# Fitting a nanobody to a greasy, charged surface

The target, a DUF3630 family protein, poses a mixed chemical problem. Its binding site runs over a helix, neighbouring strands and the end of the chain. Greasy patches reward nonpolar side chains that shed water, but charged and polar groups sit among them, and each needs a suitable partner. A binder has to serve both kinds of surface at once.

The binder is a nanobody, which meets its target mainly through three loops, CDR1, CDR2 and CDR3. All structures and binding effects described here are computed predictions; nobody has measured them. Numbering is sequential along each chain.

Target sequence: MHFGLERYQLAPCSVVLSLSEFDFDRFPQWGEVLLAQLPATLIEAQLDGDLHSWLIDFEDCRLLLKAEHYSEAVWLEPIDPVQSQAVMDYLAQLFERGFHLVV

Starting nanobody: QVQLQESGGGLVQAGGSLRLSCAASGQTDGILTMGWFRQAPGKEREFVALILVDDDSTYYADSVQGRFTISRDNAETTVYLQMNSLKPEDTAVYYCAALVIERGGSTRVYRYWGQGTQVTVSS

Here is the predicted structure of the unmutated complex.
């Protein structure tokens, strides 16, 4: 599984990911592996219909990792965009270089 | 709702081996992943190993790659961590974890934790 950067928006702040393969039903499995390898901590996971919304802690910033079924979109957005700007810049660069989940 | 019970921790000399077990009970049909995390005194809890229930794919932290092996027994909903070539820096409380999808009026994903088992590696 490879993650790249599809788009980095500054307002509203989001890092939109490109995936080598999208499978909404397997998002919890990929998400957990991604968090283990960043690394980041899972605080709370929620699924409402066709949207996964995971509250995570990365580098002392609270972020949401989201996956939407019909758009096949996966993205990160900050709880506090002002406090999280440096972390979001870092994540955009990380995924622009390509992020491969290690087996 | 899922309950996790770890066992197999203890005191072992460096270079030795231990095998941890984690038994899941309750509504286990929604388990998507099972794994192990550890926490040494004064440090944050860190990832050790993960197994995906649907295809048995395994993932390891760099610090344990090649020394630790995660496996599971489908019949018992039990996951194991075989720890070989143990080092003093492996000393920690080891926690079993499960990621579970629970369906009902609304579908939710939950992380469950065991109580932890102490592993102590003496030099």
């Amino acid at each position: 599984m490879h993650f790249g950067l599809e788009r980095y928006q500054l307002a509203p702040c989001s890092v939109v990911l490109s995936l080598s393969e999208f499978d909404f039903d397997r998002f919890p499995q990929w998400g957990e592996v991604l968090l283990a390898q960043l690394p980041a901590t899972l605080i709370e996971a929620q699924l409402d219909g066709d949207l996964h919304s995971w509250l995570i802690d990365f580098e002392d910033c609270r972020l949401l990792l989201k996956a939407e079924h019909y758009s096949e979109a996966v993205w990160l957005e900050p709880i506090d965009p002002v406090q999280s700007q440096a972390v979001m810049d870092y994540l955009a660069q990380l995924f622009e270089r390509g992020f491969h989940l290690v087996v | 709702q899922v309950q996790l019970q770890e066992s197999g921790g203890g005191l072992v000399q460096a270079g030795g081996s231990l095998r941890l077990s984690c038994a899941a009970s309750g509504q286990t049909d929604g388990i998507l992943t099972m794994g192990w995390f550890r926490q040494a005194p004064g440090k944050e809890r860190e990832f050790v190993a993960l197994i995906l229930v649907d295809d048995d794919s395994t993932y390891y932290a760099d610090s344990v790659q090649g020394r630790f092996t995660i496996s599971r027994d489908n019949a018992e909903t039990t996951v194991y961590l075989q720890m070989n070539s143990l080092k003093p820096e492996d000393t920690a409380v080891y926690y079993c974890a499960a990621l579970v999808i629970e369906r009902g009026g609304s579908t939710r994903v939950y992380r469950y934790w065991g109580q932890g088992t102490q592993v102590t590696v003496s030099s």

In the starting model, binder Leu32, Leu50, Leu52 and Leu99 cover the helix around target Pro28, Gln29, Glu32 and Val33. Binder Asp54 and Asp55 form salt bridges with target Arg26, and Tyr59 reaches target Val33 and Val103. Farther along CDR3, Thr107 and Val109 lie against the target strands.

## CDR2 and CDR3 across the helix

Round one makes three swaps together: Leu50 to Trp and Asp55 to Thr in CDR2, and Val109 to Tyr in CDR3. Predicted binding is much weaker, so the start remains the best design so far. Before the swaps, Leu50 packs against target Glu32 and Val33, Asp55 pairs with Arg26, and Val109 touches Ala45. Afterwards the model finds no placement it can trust. Losing the negative charge opposite Arg26 may contribute, but the three effects cannot be separated.

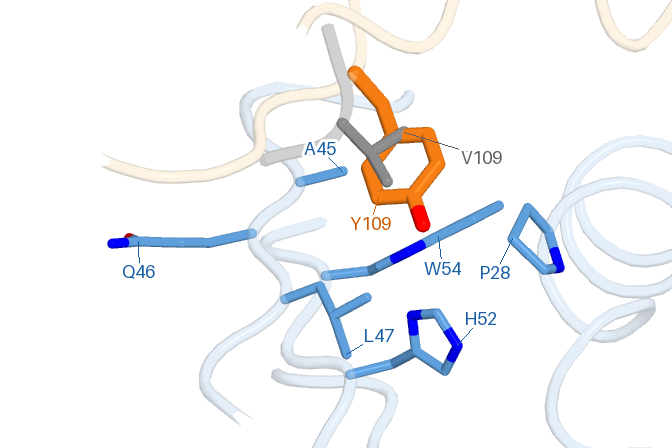
Val109 to Tyr, with the old side chain in gray, the new one in orange and target residues including Ala45, Leu47 and His52 in blue. In every panel, a dashed line is a polar contact in that particular model; only those that persist from model to model count as bonds in the text.

Round two swaps Leu99, in CDR3, to Trp. The variant is predicted to bind far worse and is dropped. Leu99 nestles against target Pro28, Glu32 and Trp54; with Trp, the complex has no reliable predicted arrangement. Tryptophan is also nonpolar, so its extra bulk is the likelier problem.

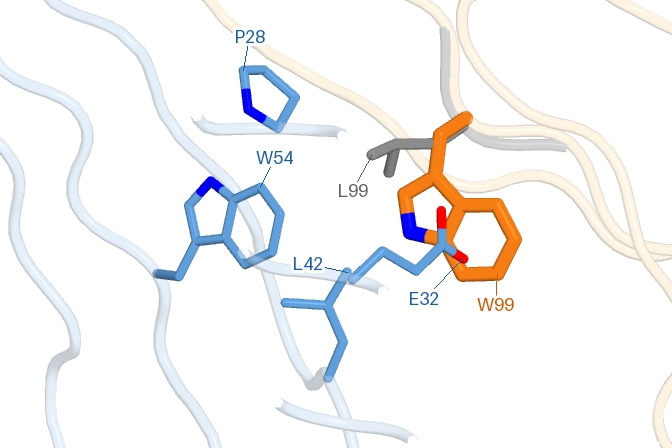
Leu99 to Trp, laid onto the earlier design's pose, near target Pro28, Glu32, Leu42 and Trp54.

## Leu47 and the Pro28 corner

In round three, CDR3 residue Thr107 becomes Ile. Predicted binding is essentially unchanged, and Thr107 stays. Both side chains pack against target Leu47. Isoleucine is greasier, but that appears to add little here, even though binder Thr33 also gains contact with target Glu32.

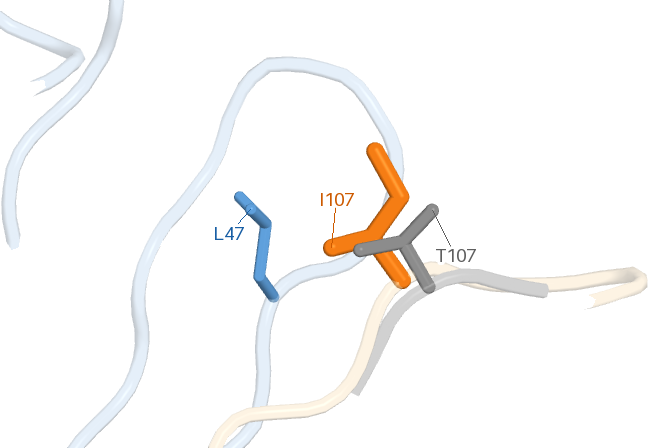
Thr107 to Ile beside target Leu47.

Round four changes Leu32, in CDR1, to His. The modelled interaction gets much weaker, and the best design so far keeps its leucine. Leu32 rests on target Pro28 and Gln29, contacts that cannot be assigned with confidence once His is there. A more polar ring is probably a poor replacement for a compact, greasy side chain against proline.

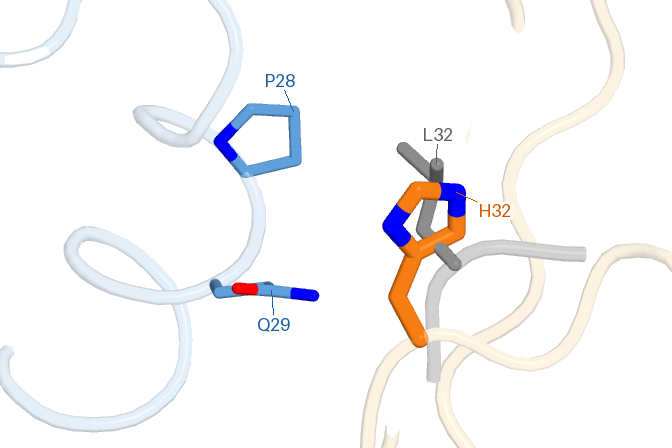
Leu32 to His near target Pro28 and Gln29.

## CDR3 along the target strands

Round five pairs two neighbouring CDR3 swaps, Arg108 to Thr and Val109 to Phe. Predicted affinity increases, and both changes are carried forward. Arg108 has only a marginal contact with target Gln46, whereas Thr108 packs against it and hydrogen-bonds to it. Val109 touches only Ala45; Phe109 spreads over Pro28, Ala45, Leu47 and His52, while its backbone hydrogen-bonds with the backbone of Ala45. The larger nonpolar surface of Phe plausibly helps, though the pair was not split to show how much each swap matters.

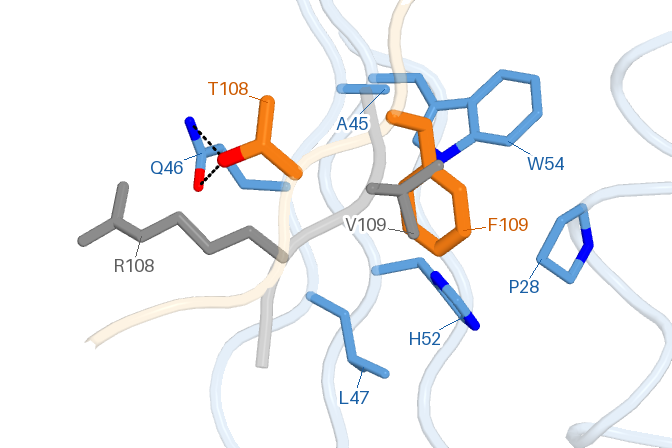
Arg108 to Thr and Val109 to Phe, with target Pro28, Ala45, Gln46, Leu47 and His52.

Round six takes Ser106, also in CDR3, to Arg. The new design is predicted to bind better and becomes the best so far. Ser106 hydrogen-bonds to target Gln46. Arg106 keeps that bond, adds packing on the same residue and forms a salt bridge with target Asp48, although Thr108 loses its packing on Gln46. The likely benefit is a positive charge near a negative one.

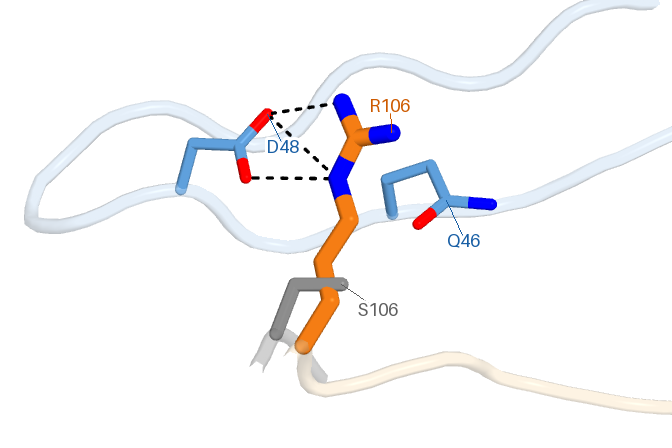
Ser106 to Arg near target Gln46 and Asp48.

## Between Arg26 and Glu32

Round seven combines Asp54 to Glu in CDR2 with Leu99 to Ser and Arg106 to Glu in CDR3. Predicted binding is drastically reduced, and none of the three is kept. In the best design so far, Asp54 pairs with target Arg26 and hydrogen-bonds to Gln29, Leu99 packs on Pro28 and Glu32, and Arg106 serves Gln46 and Asp48. The triple variant yields no dependable interface. Glu106 would place negative charge near Asp48, a plausible handicap, but no single swap can be blamed.

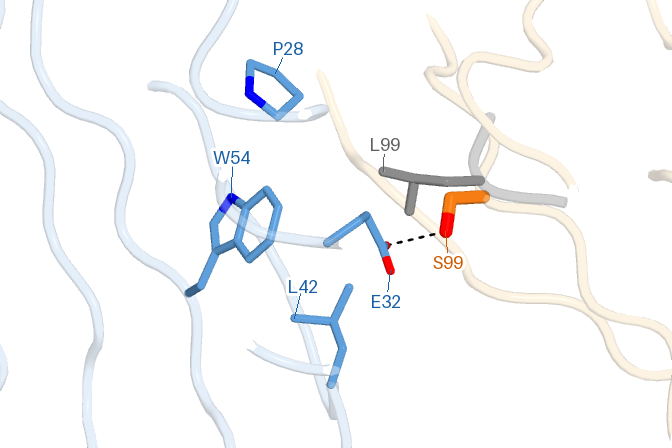
Leu99 to Ser, with target Pro28, Glu32, Leu42 and Trp54.

In round eight, Arg111 in CDR3 is swapped to Glu. Predicted binding is improved, and Glu111 is carried forward. On paper this is surprising: Arg111 forms a salt bridge with target Glu32, while Glu111 puts a like charge close to it. The new side chain does pack on target Leu42, and binder Phe37 gains contact with Ala36, but Thr33 loses its hydrogen bond to Glu32. These contacts do not clearly explain the gain.

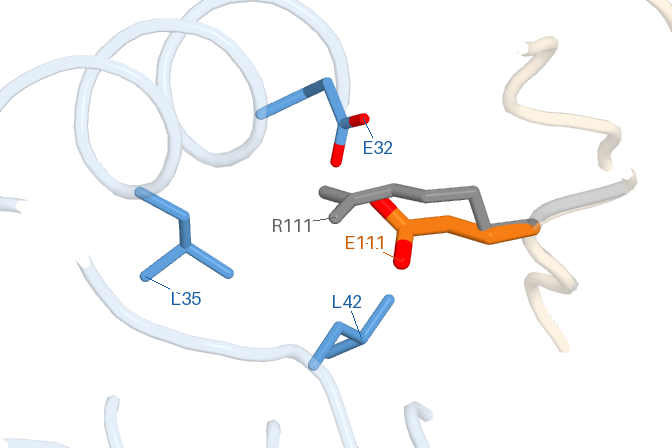
Arg111 to Glu near target Glu32, Leu35 and Leu42.

Round nine brings three swaps: Gly30 to Ser and Thr33 to Val in CDR1, and Tyr110 to Lys in CDR3. Together they give stronger predicted binding, and all three are retained. Position 33 packs on target Gln29 and Glu32 both before and after, while positions 30 and 110 have no lasting target contact in either design. Valine's greasier side chain may suit the packing at 33, but the contacts hardly change and the credit cannot be divided.

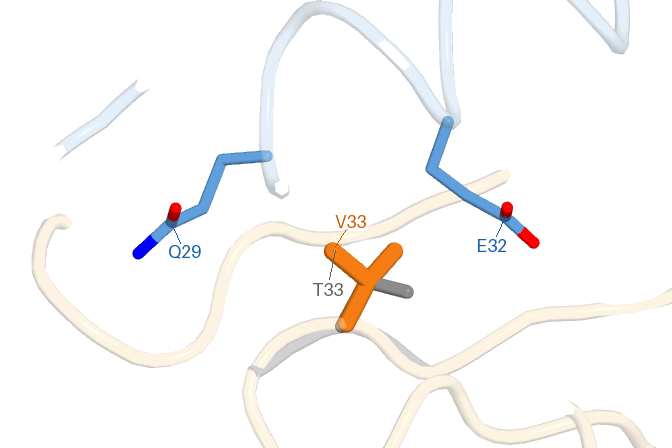
Thr33 to Val beside target Gln29 and Glu32.

## Tyr59 and the end of the target chain

Round ten swaps Tyr59, in CDR2, to Asp. Predicted affinity decreases sharply, and Tyr59 remains. Its side chain packs against target Val33, Leu101 and Val103, a largely nonpolar surface. With Asp, no trustworthy interface emerges, perhaps because a small charged group cannot replace the broad aromatic ring.

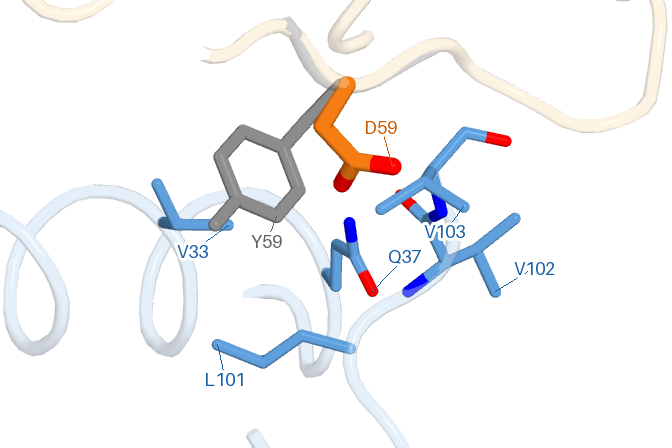
Tyr59 to Asp, laid onto the earlier design's pose, near target Val33, Leu101 and Val103.

Round eleven puts Met at the same position. This variant, too, is predicted to bind far worse, and it is set aside. Methionine is nonpolar and flexible, yet the tyrosine's contacts with Val33, Leu101 and Val103 are not confidently replaced. Greasiness alone therefore seems insufficient; the aromatic ring may matter.

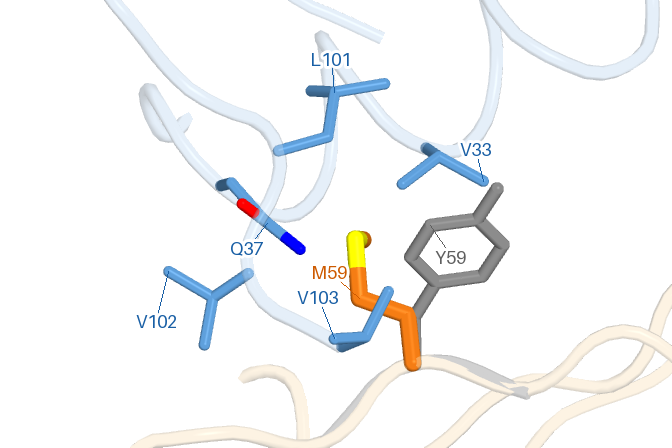
Tyr59 to Met, laid onto the earlier design's pose, near target Val33, Leu101 and Val103.

Round twelve tries Glu in place of Tyr59. Predicted binding is again much weaker, leaving the best design so far as it was. Glutamate is longer than aspartate, but the model still cannot settle on an interface around Val33, Leu101 and Val103. It shares Asp's likely drawback: a charge and no ring on a greasy patch.

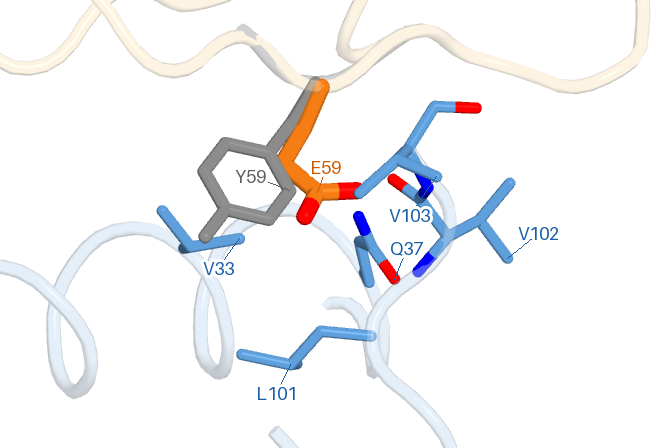
Tyr59 to Glu, laid onto the earlier design's pose, near target Val33, Leu101 and Val103.

## Position 111, then CDR2 and CDR1

Round thirteen shortens Glu111 to Asp. Predicted binding is about the same, so Glu111 stays. Either acid sits close to target Glu32, but Asp111 loses the packing on Glu32 and Leu42. Meanwhile, Arg106 gains a hydrogen bond to Gln46. The shorter side chain plausibly reaches less, though that has little predicted cost.

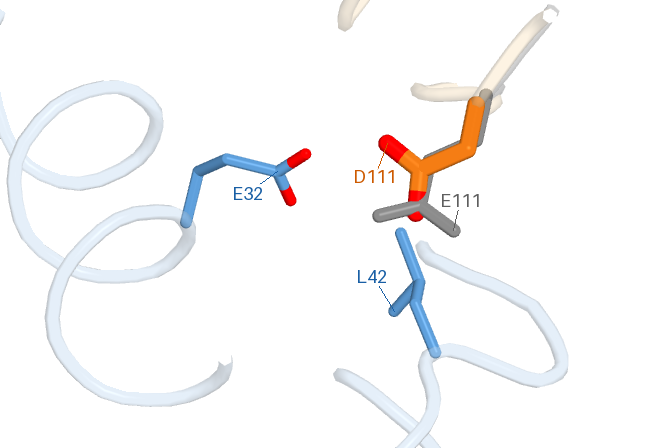
Glu111 to Asp near target Glu32 and Leu42.

Round fourteen joins two CDR2 swaps, Leu52 to Glu and Tyr59 to Arg. The modelled interaction gets far weaker, and neither is adopted. Leu52 packs on target Gln29, and Tyr59 covers Val33, Leu101 and Val103; the double variant has no confidently predicted contacts. Two nonpolar contact surfaces give way to charged groups, a likely disadvantage, but their separate costs are unknown.

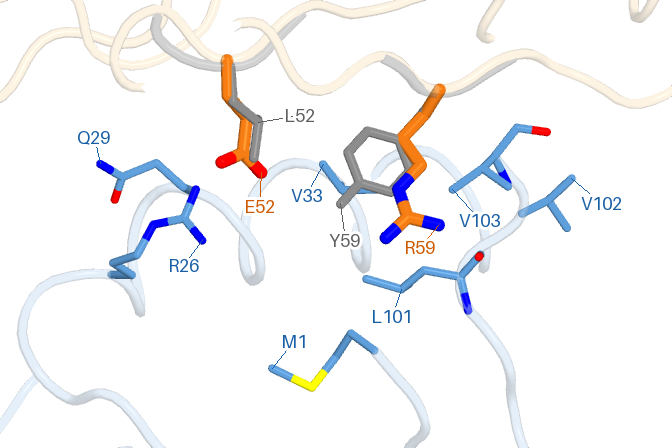
Leu52 to Glu and Tyr59 to Arg, laid onto the earlier design's pose, near target Gln29, Val33, Leu101 and Val103.

Round fifteen returns to CDR1, with Leu32 to Asp. Predicted binding is severely reduced, and the leucine is kept. Leu32 still packs on target Pro28 and Gln29, whereas Asp32 leaves the model without a convincing pose. A charged side chain is probably ill suited to this partly greasy corner.

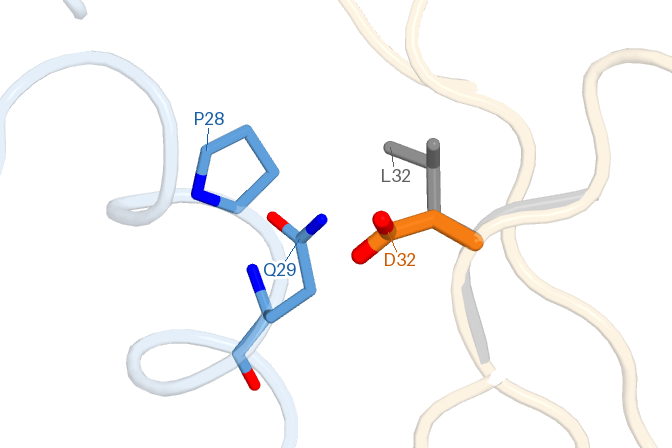
Leu32 to Asp, laid onto the earlier design's pose, near target Pro28 and Gln29.

Round sixteen swaps Leu52 to Phe and Tyr59 to Met together. The pair is predicted to bind much worse and is rejected. The packing of Leu52 on Gln29 and of Tyr59 on Val33, Leu101 and Val103 is no longer confidently modelled. Tyr59 to Met alone shows a similarly large loss, so this result says little about Phe52 itself.

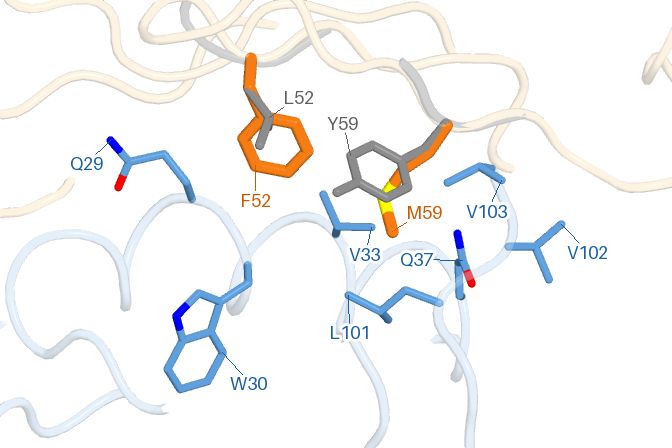
Leu52 to Phe and Tyr59 to Met, laid onto the earlier design's pose, near target Gln29, Val33, Leu101 and Val103.

The overall best is the design from round nine, with Ser30, Val33, Arg106, Thr108, Phe109, Lys110 and Glu111. It is predicted to bind far better than the start.

Best design: QVQLQESGGGLVQAGGSLRLSCAASGQTDSILVMGWFRQAPGKEREFVALILVDDDSTYYADSVQGRFTISRDNAETTVYLQMNSLKPEDTAVYYCAALVIERGGRTTFKEYWGQGTQVTVSS

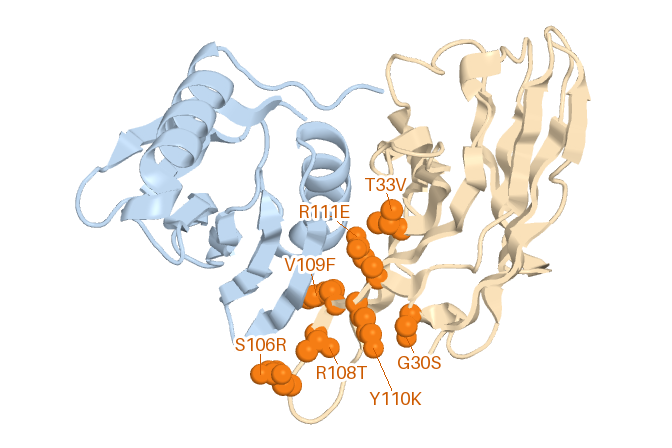
The whole final complex, with the target in pale blue, the nanobody in pale orange and the side chains that differ from the start as orange spheres.

## What this target wants from a binder

The predictions favor a greasy core with charges placed around it. At position 32, keep leucine against target Pro28 and Gln29; His and Asp both fare badly. Position 99 also favors leucine: Trp alone is predicted to be harmful, while Ser was tested only alongside other swaps. Tyr59 is the clearest anchor, covering Val33, Leu101 and Val103. Asp, Glu and Met each bring a large predicted loss, so avoid charge there and do not expect a flexible greasy chain to suffice. Other aromatic residues remain untested.

Phe109 offers broad nonpolar contact with Pro28, Ala45 and His52, and Thr107 already suits Leu47. Leu50 and Leu52 provide further packing, but their swaps were never tested alone. Asp54 and Asp55 supply negative charge for Arg26, so keeping them is sensible, though their individual importance is likewise unproven.

Near Gln46 and Asp48, a long, positively charged Arg106 is favored over serine, even though the final model shows only its packing on Gln46, not the salt bridge. At 111, glutamate is favored over arginine, and aspartate does about as well as glutamate, despite nearby Glu32. That is a useful caution: matching opposite charges is a good starting idea, not a guarantee.